# Side Chains in Question: A Minibinder for a Viral C2H2-Type Protein

The target is a viral C2H2-type domain-containing protein: MATEKTKAELLQWFCGFYEGEGSVSNDVGNNNRLRLSISQNDITPLEIAKKFWGGAICKRTRLSPASGKVCVGHEWRVPHKQALVFISDIKPLMIIPQKINQIDRVLNIFKTAEKIFYKCHKCDEEYASPSGRRRHFRNVHEDTDASTEADSQVQEDQIAGTS

The starting minibinder is: SRLRDELREFEAERAHLQRRLRELVRQYLEQAEEEGASAEDYQSFVDNLQDAFEDMQEFREEFRDFLIRQLQQ

Structure prediction before any mutation:
Amino acid sequence: MATEKTKAELLQWFCGFYEGEGSVSNDVGNNNRLRLSISQNDITPLEIAKKFWGGAICKRTRLSPASGKVCVGHEWRVPHKQALVFISDIKPLMIIPQKINQIDRVLNIFKTAEKIFYKCHKCDEEYASPSGRRRHFRNVHEDTDASTEADSQVQEDQIAGTS
Amino acid sequence: SRLRDELREFEAERAHLQRRLRELVRQYLEQAEEEGASAEDYQSFVDNLQDAFEDMQEFREEFRDFLIRQLQQ
Repeated sequence: MATEKTKAELLQWFCGFYEGEGSVSNDVGNNNRLRLSISQNDITPLEIAKKFWGGAICKRTRLSPASGKVCVGHEWRVPHKQALVFISDIKPLMIIPQKINQIDRVLNIFKTAEKIFYKCHKCDEEYASPSGRRRHFRNVHEDTDASTEADSQVQEDQIAGTS
Repeated sequence: SRLRDELREFEAERAHLQRRLRELVRQYLEQAEEEGASAEDYQSFVDNLQDAFEDMQEFREEFRDFLIRQLQQ
């Protein structure tokens, strides 16, 4: 029977993988919540990361500067909560000061920056953007028929930003 | 009035989008000066900018549609 490696067995490897190929930044339009990603042409390690920490894998196409040909790669994208878990797992093992400082800076911005919320005019729900508030209002508070609301607006999911 | 309230909503979104773009650039430049920026960091910044520009385009289309509806009476 084939035995898959555990998260603990692969943690050192994923730390090096992140230090070599990863990046973390703040989602400024969403109160500086974290965004973390790792790019790799081979999807295999990204599928394993997704299994352990969640997130999503997207395809990326780009022009190879070396060959001039279109290359297809993949990107593991990690939203805020999952990024915090991933960081807590790998940061104690990291060795590259520049990458450690990047994580510290991103965490500090999230912690210290002013949070801006747009409260619904009718209820206690809050949103990180006016557009999020407007979509919530259309989905939750519009009791009238469809004859007067925005034409062609596609509703996105309600805000997902809580723990 | 309802028109005034809608215009206030669009102004709030415009201000939010402008603040987002300015802060994205400020954060990247600060990182690059203090820590340096890898190719992966630059790509992430470009992706964040692209997301912001797509939201700005969506805002412009929504505002244009709103204005057209007001003219149609």

Every structure and every effect on binding described here comes from computation rather than experiment.

## 1. E9D+S38D+D55K

Is the E9D+S38D+D55K mutant expected to bind less well than the starting design, our first incumbent? Yes, weaker binding is predicted. Shortening the binder's Glu9, in helix 1, keeps its salt bridge to target Arg133 but loses its hydrogen bond to target His121. Binder positions 38 and 55 make no lasting contact before or after. The pose also shifts, so blame is hard to assign, and the incumbent stays.

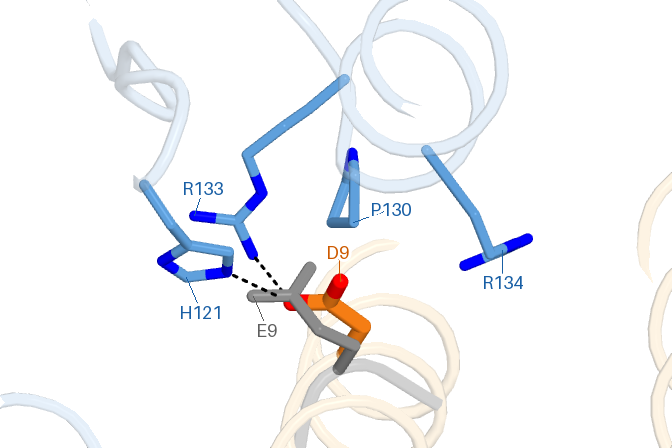
E9D near target His121 and Arg133, with the old side chain gray, the new one orange and target residues blue. Throughout, dashed lines are the polar contacts of just the one model drawn; the text counts only contacts that most of the models share.

## 2. R20S+A37H+E62L

Does R20S+A37H+E62L improve predicted binding? No, this mutant is predicted to bind far worse. In the incumbent, Arg20 rests against target Val28 and Gly29, loop residue Ala37 grazes target Gln98, and Glu62 pairs with target Arg134. Serine offers less packing surface and leucine cannot form a salt bridge, but the mutant cannot be placed reliably, so these explanations remain guesses.

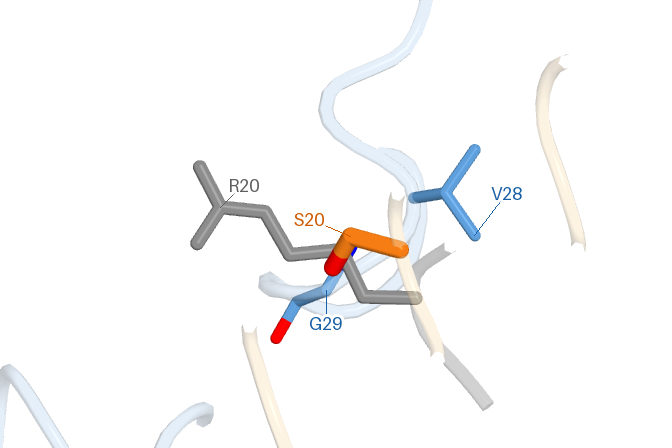
R20S beside target Val28 and Gly29.

## 3. A12G

Can we expect binding to rise after A12G? No, predicted binding falls. The binder's Ala12 sets its methyl group against target Pro130, whereas glycine holds no contact, and binder Arg19 also leaves target Ile116. Glycine probably costs twice here, offering no side chain and making helix 1 more flexible.

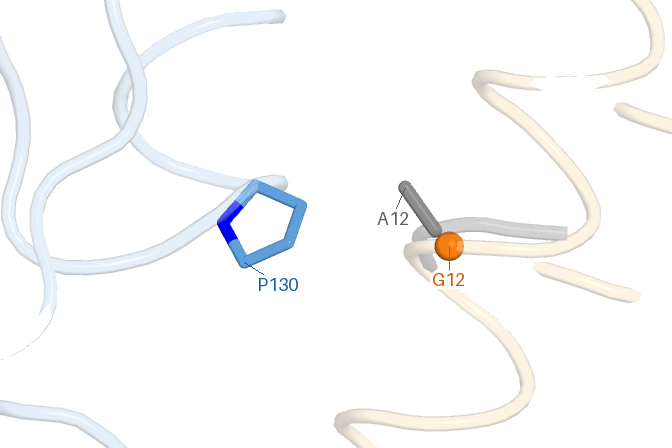
A12G beside target Pro130.

## 4. E9G+E35D+D51R

Is weaker binding to be expected from E9G+E35D+D51R? Yes, far weaker binding is predicted. The incumbent's Glu9, Glu35 and Asp51 form salt bridges with target Arg133, Arg105 and Arg35, respectively. Glycine removes the first charge and arginine reverses the last, plausibly a poor match for these basic partners. With no trustworthy pose and three simultaneous mutations, we cannot single out a cause.

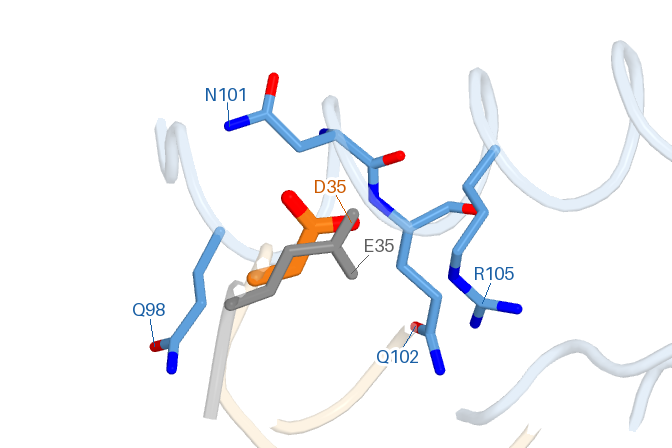
E35D near target Gln98, Asn101 and Arg105, with the mutant laid onto the earlier design's pose.

## 5. E35D

Is E35D alone expected to improve binding? Yes, predicted binding goes up, and this mutant becomes the incumbent. At the end of binder helix 1, Asp35 keeps the salt bridge to target Arg105, trades a backbone hydrogen bond with target Gln98 for packing, and adds a hydrogen bond to target Asn101. Binder Glu30 also settles against that arginine. The shorter acid seems to fit more snugly, which points to the other mutations as the previous mutant's trouble.

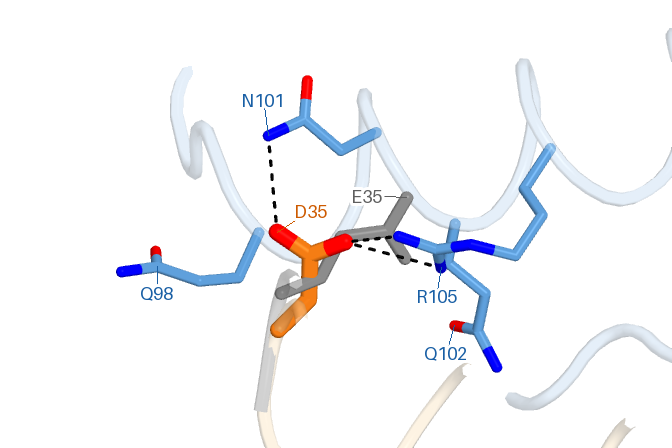
E35D among target Gln98, Asn101, Gln102 and Arg105.

## 6. Q31A+E34D+E40Y

Can you tell whether computed binding rises after Q31A+E34D+E40Y? It is predicted to fall. Binder Gln31 lies against target Gln102 and hydrogen-bonds to target Arg105, while alanine merely touches the arginine. Shortening binder Glu34 loses its salt bridge to the same residue. In helix 2, the new Tyr40 meets target Gln98, Lys99 and Gln102 in a shifted pose, but such gains apparently do not cover the losses.

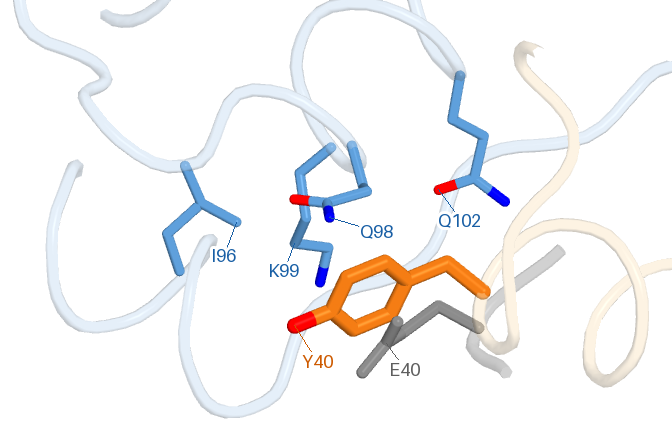
E40Y near target Gln98, Lys99 and Gln102, with the old binder laid onto the new pose.

## 7. S44N

Would S44N be expected to bind less well than the incumbent? Yes, weaker binding is expected. Ser44, in binder helix 2, only brushes target Ser23 and Ser25, and asparagine reaches the former with a hydrogen bond. However, the pose moves, and binder Glu30, Asp35 and Glu40 each lose some packing. Accommodating the larger side chain may cost more than its bond returns.

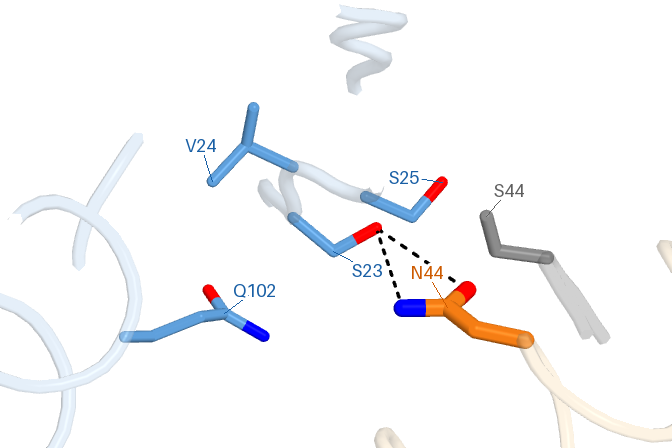
S44N near target Ser23, Val24 and Ser25.

## 8. A12E+H16Y+R20V

Does A12E+H16Y+R20V make for better predicted binding? Yes, computed binding goes up, and all three helix 1 mutations join E35D in the incumbent. Binder Glu12 exchanges alanine's contact with target Pro130 for a salt bridge to target Arg133. Binder Tyr16 keeps histidine's packing against target Gly29, Ser129 and Pro130, extends to target Tyr118, and hydrogen-bonds to the backbone of that glycine. Binder Val20 retains a nonpolar contact with target Val28.

Meanwhile, binder Glu9 gives up its salt bridge and hydrogen bond, and binder Glu13 loses a hydrogen bond to the backbone of target Ser131. The larger ring and relocated charge pair plausibly outweigh these losses, though no mutation can take the credit alone.

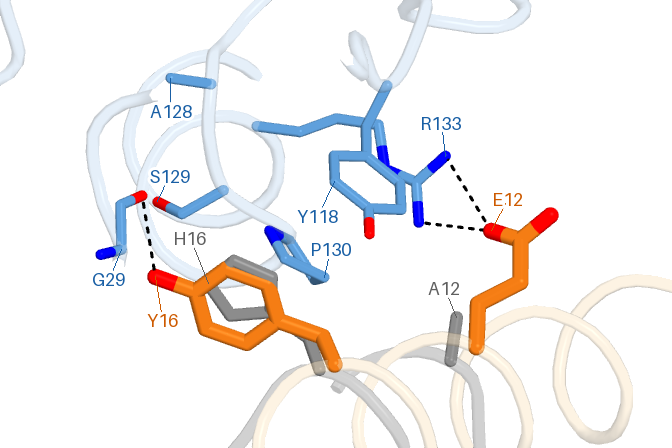
H16Y and A12E near target Gly29, Tyr118, Pro130 and Arg133.

## 9. E9D

Will modelled binding rise after E9D on this new incumbent? No, the prediction stays flat, and Glu9 remains. The binder's glutamate now only leans on target Arg133, while aspartate restores the salt bridge and the hydrogen bond to target His121. The contacts look richer and do not explain the tie; perhaps water competes well for these polar groups.

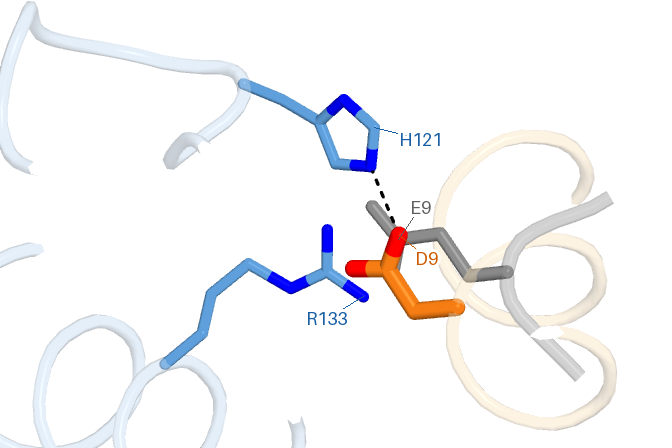
E9D beside target His121 and Arg133.

## 10. Q31A

Would weaker binding be expected from Q31A alone? Yes, weaker binding is predicted. Binder Ala31 still touches target Arg105, but loses glutamine's hydrogen bond to it and the packing against target Gln102. Binder Asp35 also slips off target Gln98. Although binder Glu34 gains a salt bridge to the arginine, glutamine's reach and amide appear to matter more.

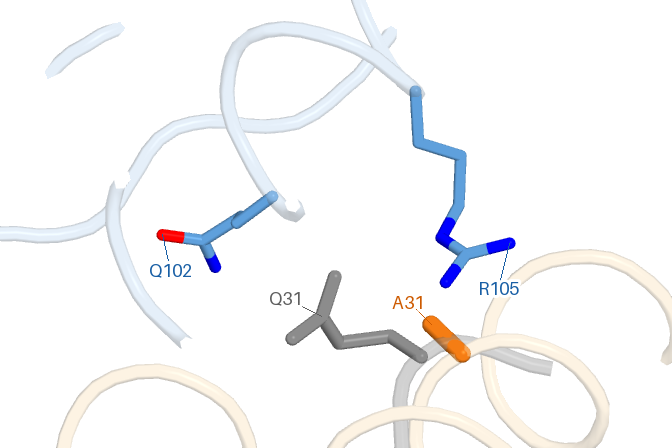
Q31A beside target Gln102 and Arg105.

## 11. E12P+Q43R+D47E

Does E12P+Q43R+D47E strengthen predicted binding? No, modelled binding is much worse. Binder Pro12 touches target Pro130 but forfeits the salt bridge to target Arg133, and proline tends to disrupt helices. In helix 2, binder Gln43 hardly reaches the target, whereas arginine brings a positive charge near target Arg62. Binder Glu47 keeps aspartate's bridge to target Arg60 and adds one to target Arg77. Helix strain and repulsion may overwhelm that gain.

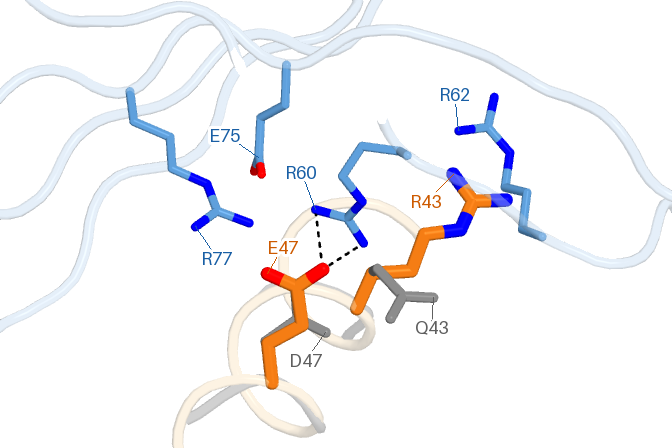
D47E and Q43R near target Arg60, Arg62, Glu75 and Arg77.

## 12. D55K

Can you judge whether computed binding rises after D55K? It is predicted to stay flat, so the incumbent stands. Neither aspartate nor lysine at this helix 2 position engages the target steadily, which probably explains why reversing the charge is tolerated. Elsewhere, target Glu142 comes near binder Arg2 and Glu6, bringing both attraction and repulsion.

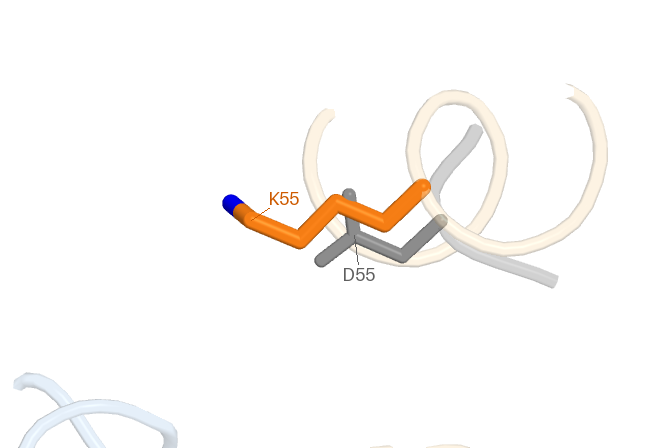
D55K, with no target residue close enough to draw.

## 13. Q27N

Should Q27N be expected to bind less well than the incumbent? No, comparable binding is expected, and the mutation is not kept. Binder Gln27 hydrogen-bonds to target Asn32 and rests on target Ile109, while the shorter asparagine only skims the surface. Those contacts seem to contribute little on their own.

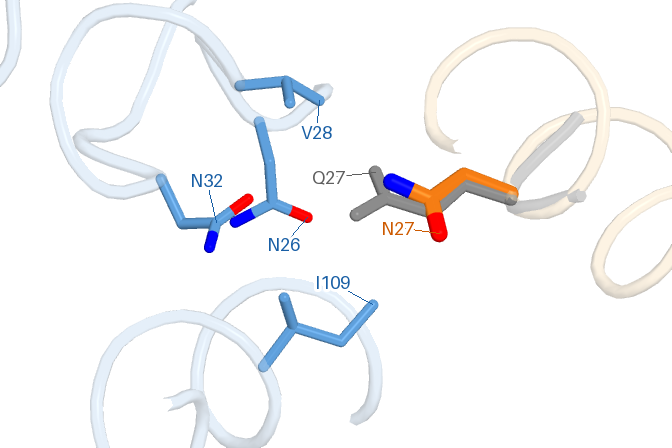
Q27N near target Asn26, Val28, Asn32 and Ile109.

## 14. E30L

Is E30L expected to help the binder hold its target? No, predicted binding stays about the same, and Glu30 remains. Both glutamate and leucine at this helix 1 position lie against target Arg105. The glutamate makes no salt bridge there, so its charge is probably dispensable.

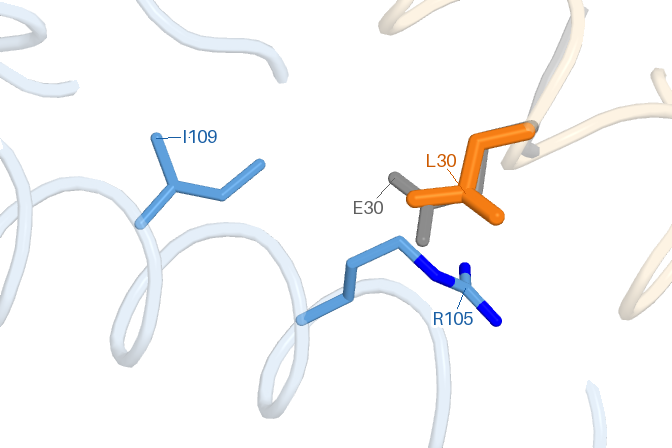
E30L beside target Arg105 and Ile109.

## 15. E9A+E40F+E62Q

Will modelled binding rise after E9A+E40F+E62Q? No, it is predicted to fall. Binder Ala9 loses touch with target Arg133. Binder Phe40 removes a like-charge encounter with target Glu21 but finds no steady partner, while binder Gln62 turns packing against target Arg134 into a hydrogen bond. Farther away, binder Gln31 loses its hydrogen bond to target Arg105 and its contact with target Gln102, which may contribute, given the Q31A result.

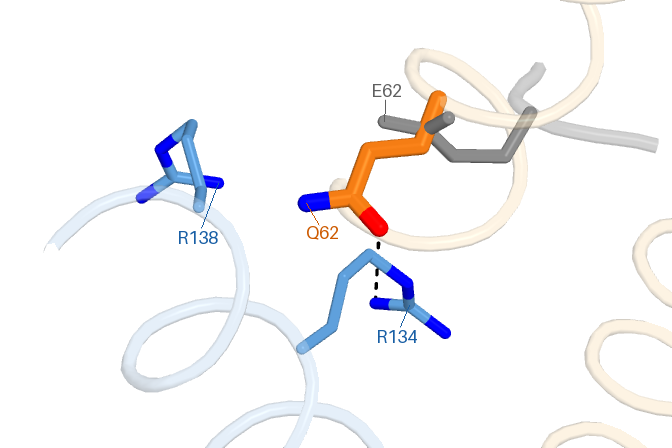
E62Q beside target Arg134 and Arg138.

## 16. L24N+E30R+E40F

Is the L24N+E30R+E40F mutant expected to bind less well than the incumbent? Yes, much weaker binding is predicted. Binder Asn24 still meets target Val28, but sets a polar amide against a nonpolar side chain. Binder Arg30 lies against the likewise positive target Arg105, and binder Phe40 again lacks a partner. Binder Gln27 and Gln31 lose contacts too, although binder Glu9 regains its polar bonds. Several poor chemical matches may be adding up.

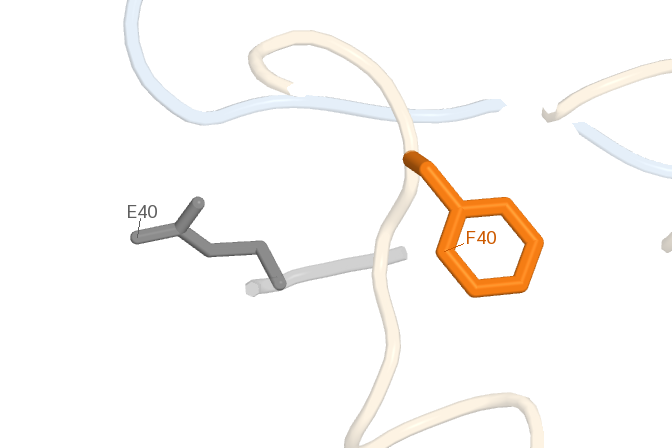
E40F, with the old binder laid onto the new pose and no target residue close enough to draw.

## 17. E9R

Is E9R predicted to make the binder bind better? No, computed binding is about the same, and the incumbent stays. Binder Arg9 lies against target Arg133, as glutamate does, and also reaches target His121. Since aspartate is tolerated too, charge here seems unimportant, perhaps because binder Glu12 now supplies the salt bridge.

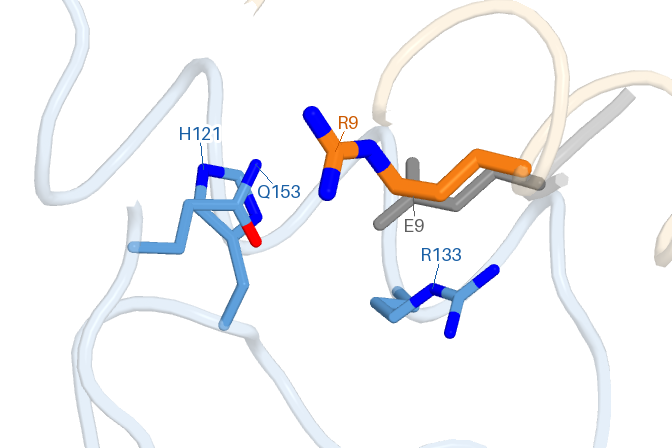
E9R near target His121, Arg133 and Gln153.

## 18. E9Q+E40F+D41Y

Can you determine whether computed binding rises after E9Q+E40F+D41Y? It is predicted to fall. The incumbent's Asp41 hydrogen-bonds to target Ser23 and Gln102, linking a strand and a helix; tyrosine bonds to target Arg105 instead. Binder Phe40 now lies against target Ser23, Val24 and Gln102, and binder Gln9 hydrogen-bonds to target Arg134. The pose shifts, and binder Glu13, Leu24 and Glu30 lose packing. The neighboring rings may be gaining their contacts at the expense of helix 1.

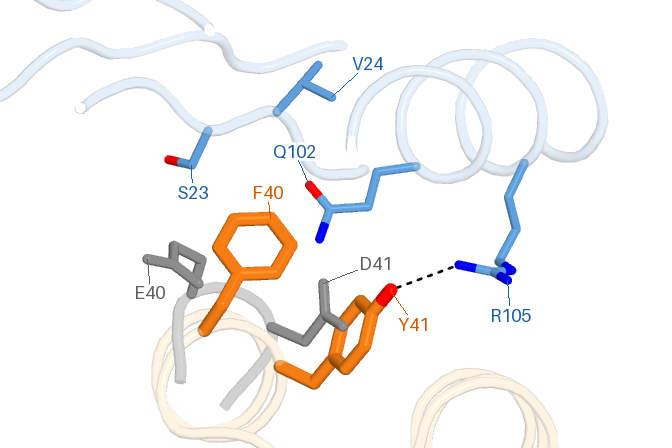
E40F and D41Y near target Ser23, Val24, Gln102 and Arg105, with the old binder laid onto the new pose.

## What the predictions favor

The best design overall is mutant 8, which carries A12E+H16Y+R20V+E35D and is predicted to bind better than the start, with a confidently modelled interface: SRLRDELREFEEERAYLQRVLRELVRQYLEQAEEDGASAEDYQSFVDNLQDAFEDMQEFREEFRDFLIRQLQQ

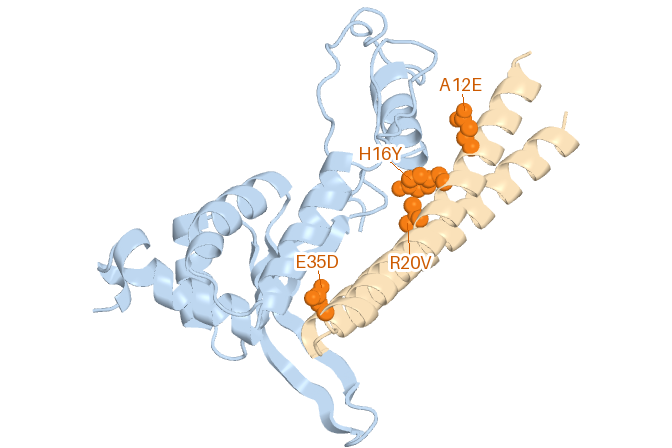
The final complex, with the target pale blue, the binder pale orange and side chains that differ from the start as orange spheres.

So what does this target want? Against the target helix bearing Gln98, Asn101, Gln102 and Arg105, the predictions favor a short acid at binder position 35 and a long amide at 31, both supported by single mutations. Toward target Val28, Gly29, Pro130 and Arg133, they favor a combination of an acid at binder position 12, a hydrogen-bonding aromatic at 16 and a compact nonpolar residue at 20.

Less directly, they support keeping binder Leu24 nonpolar against target Val28, and Asp41 small and polar between target Ser23 and Gln102. Binder positions 9, 27, 30 and 55 tolerate the single substitutions tried in the best design.

The predictions discourage glycine at binder position 12 and enlarging Ser44 to asparagine. On evidence from combined mutations only, they also discourage proline at 12, aromatics at 40 and 41, and new arginines at 30, 43 and 51 facing the target's own. An added contact is not enough to recommend a mutation: every mutant described as shifting the pose gains something, yet is predicted to bind less well.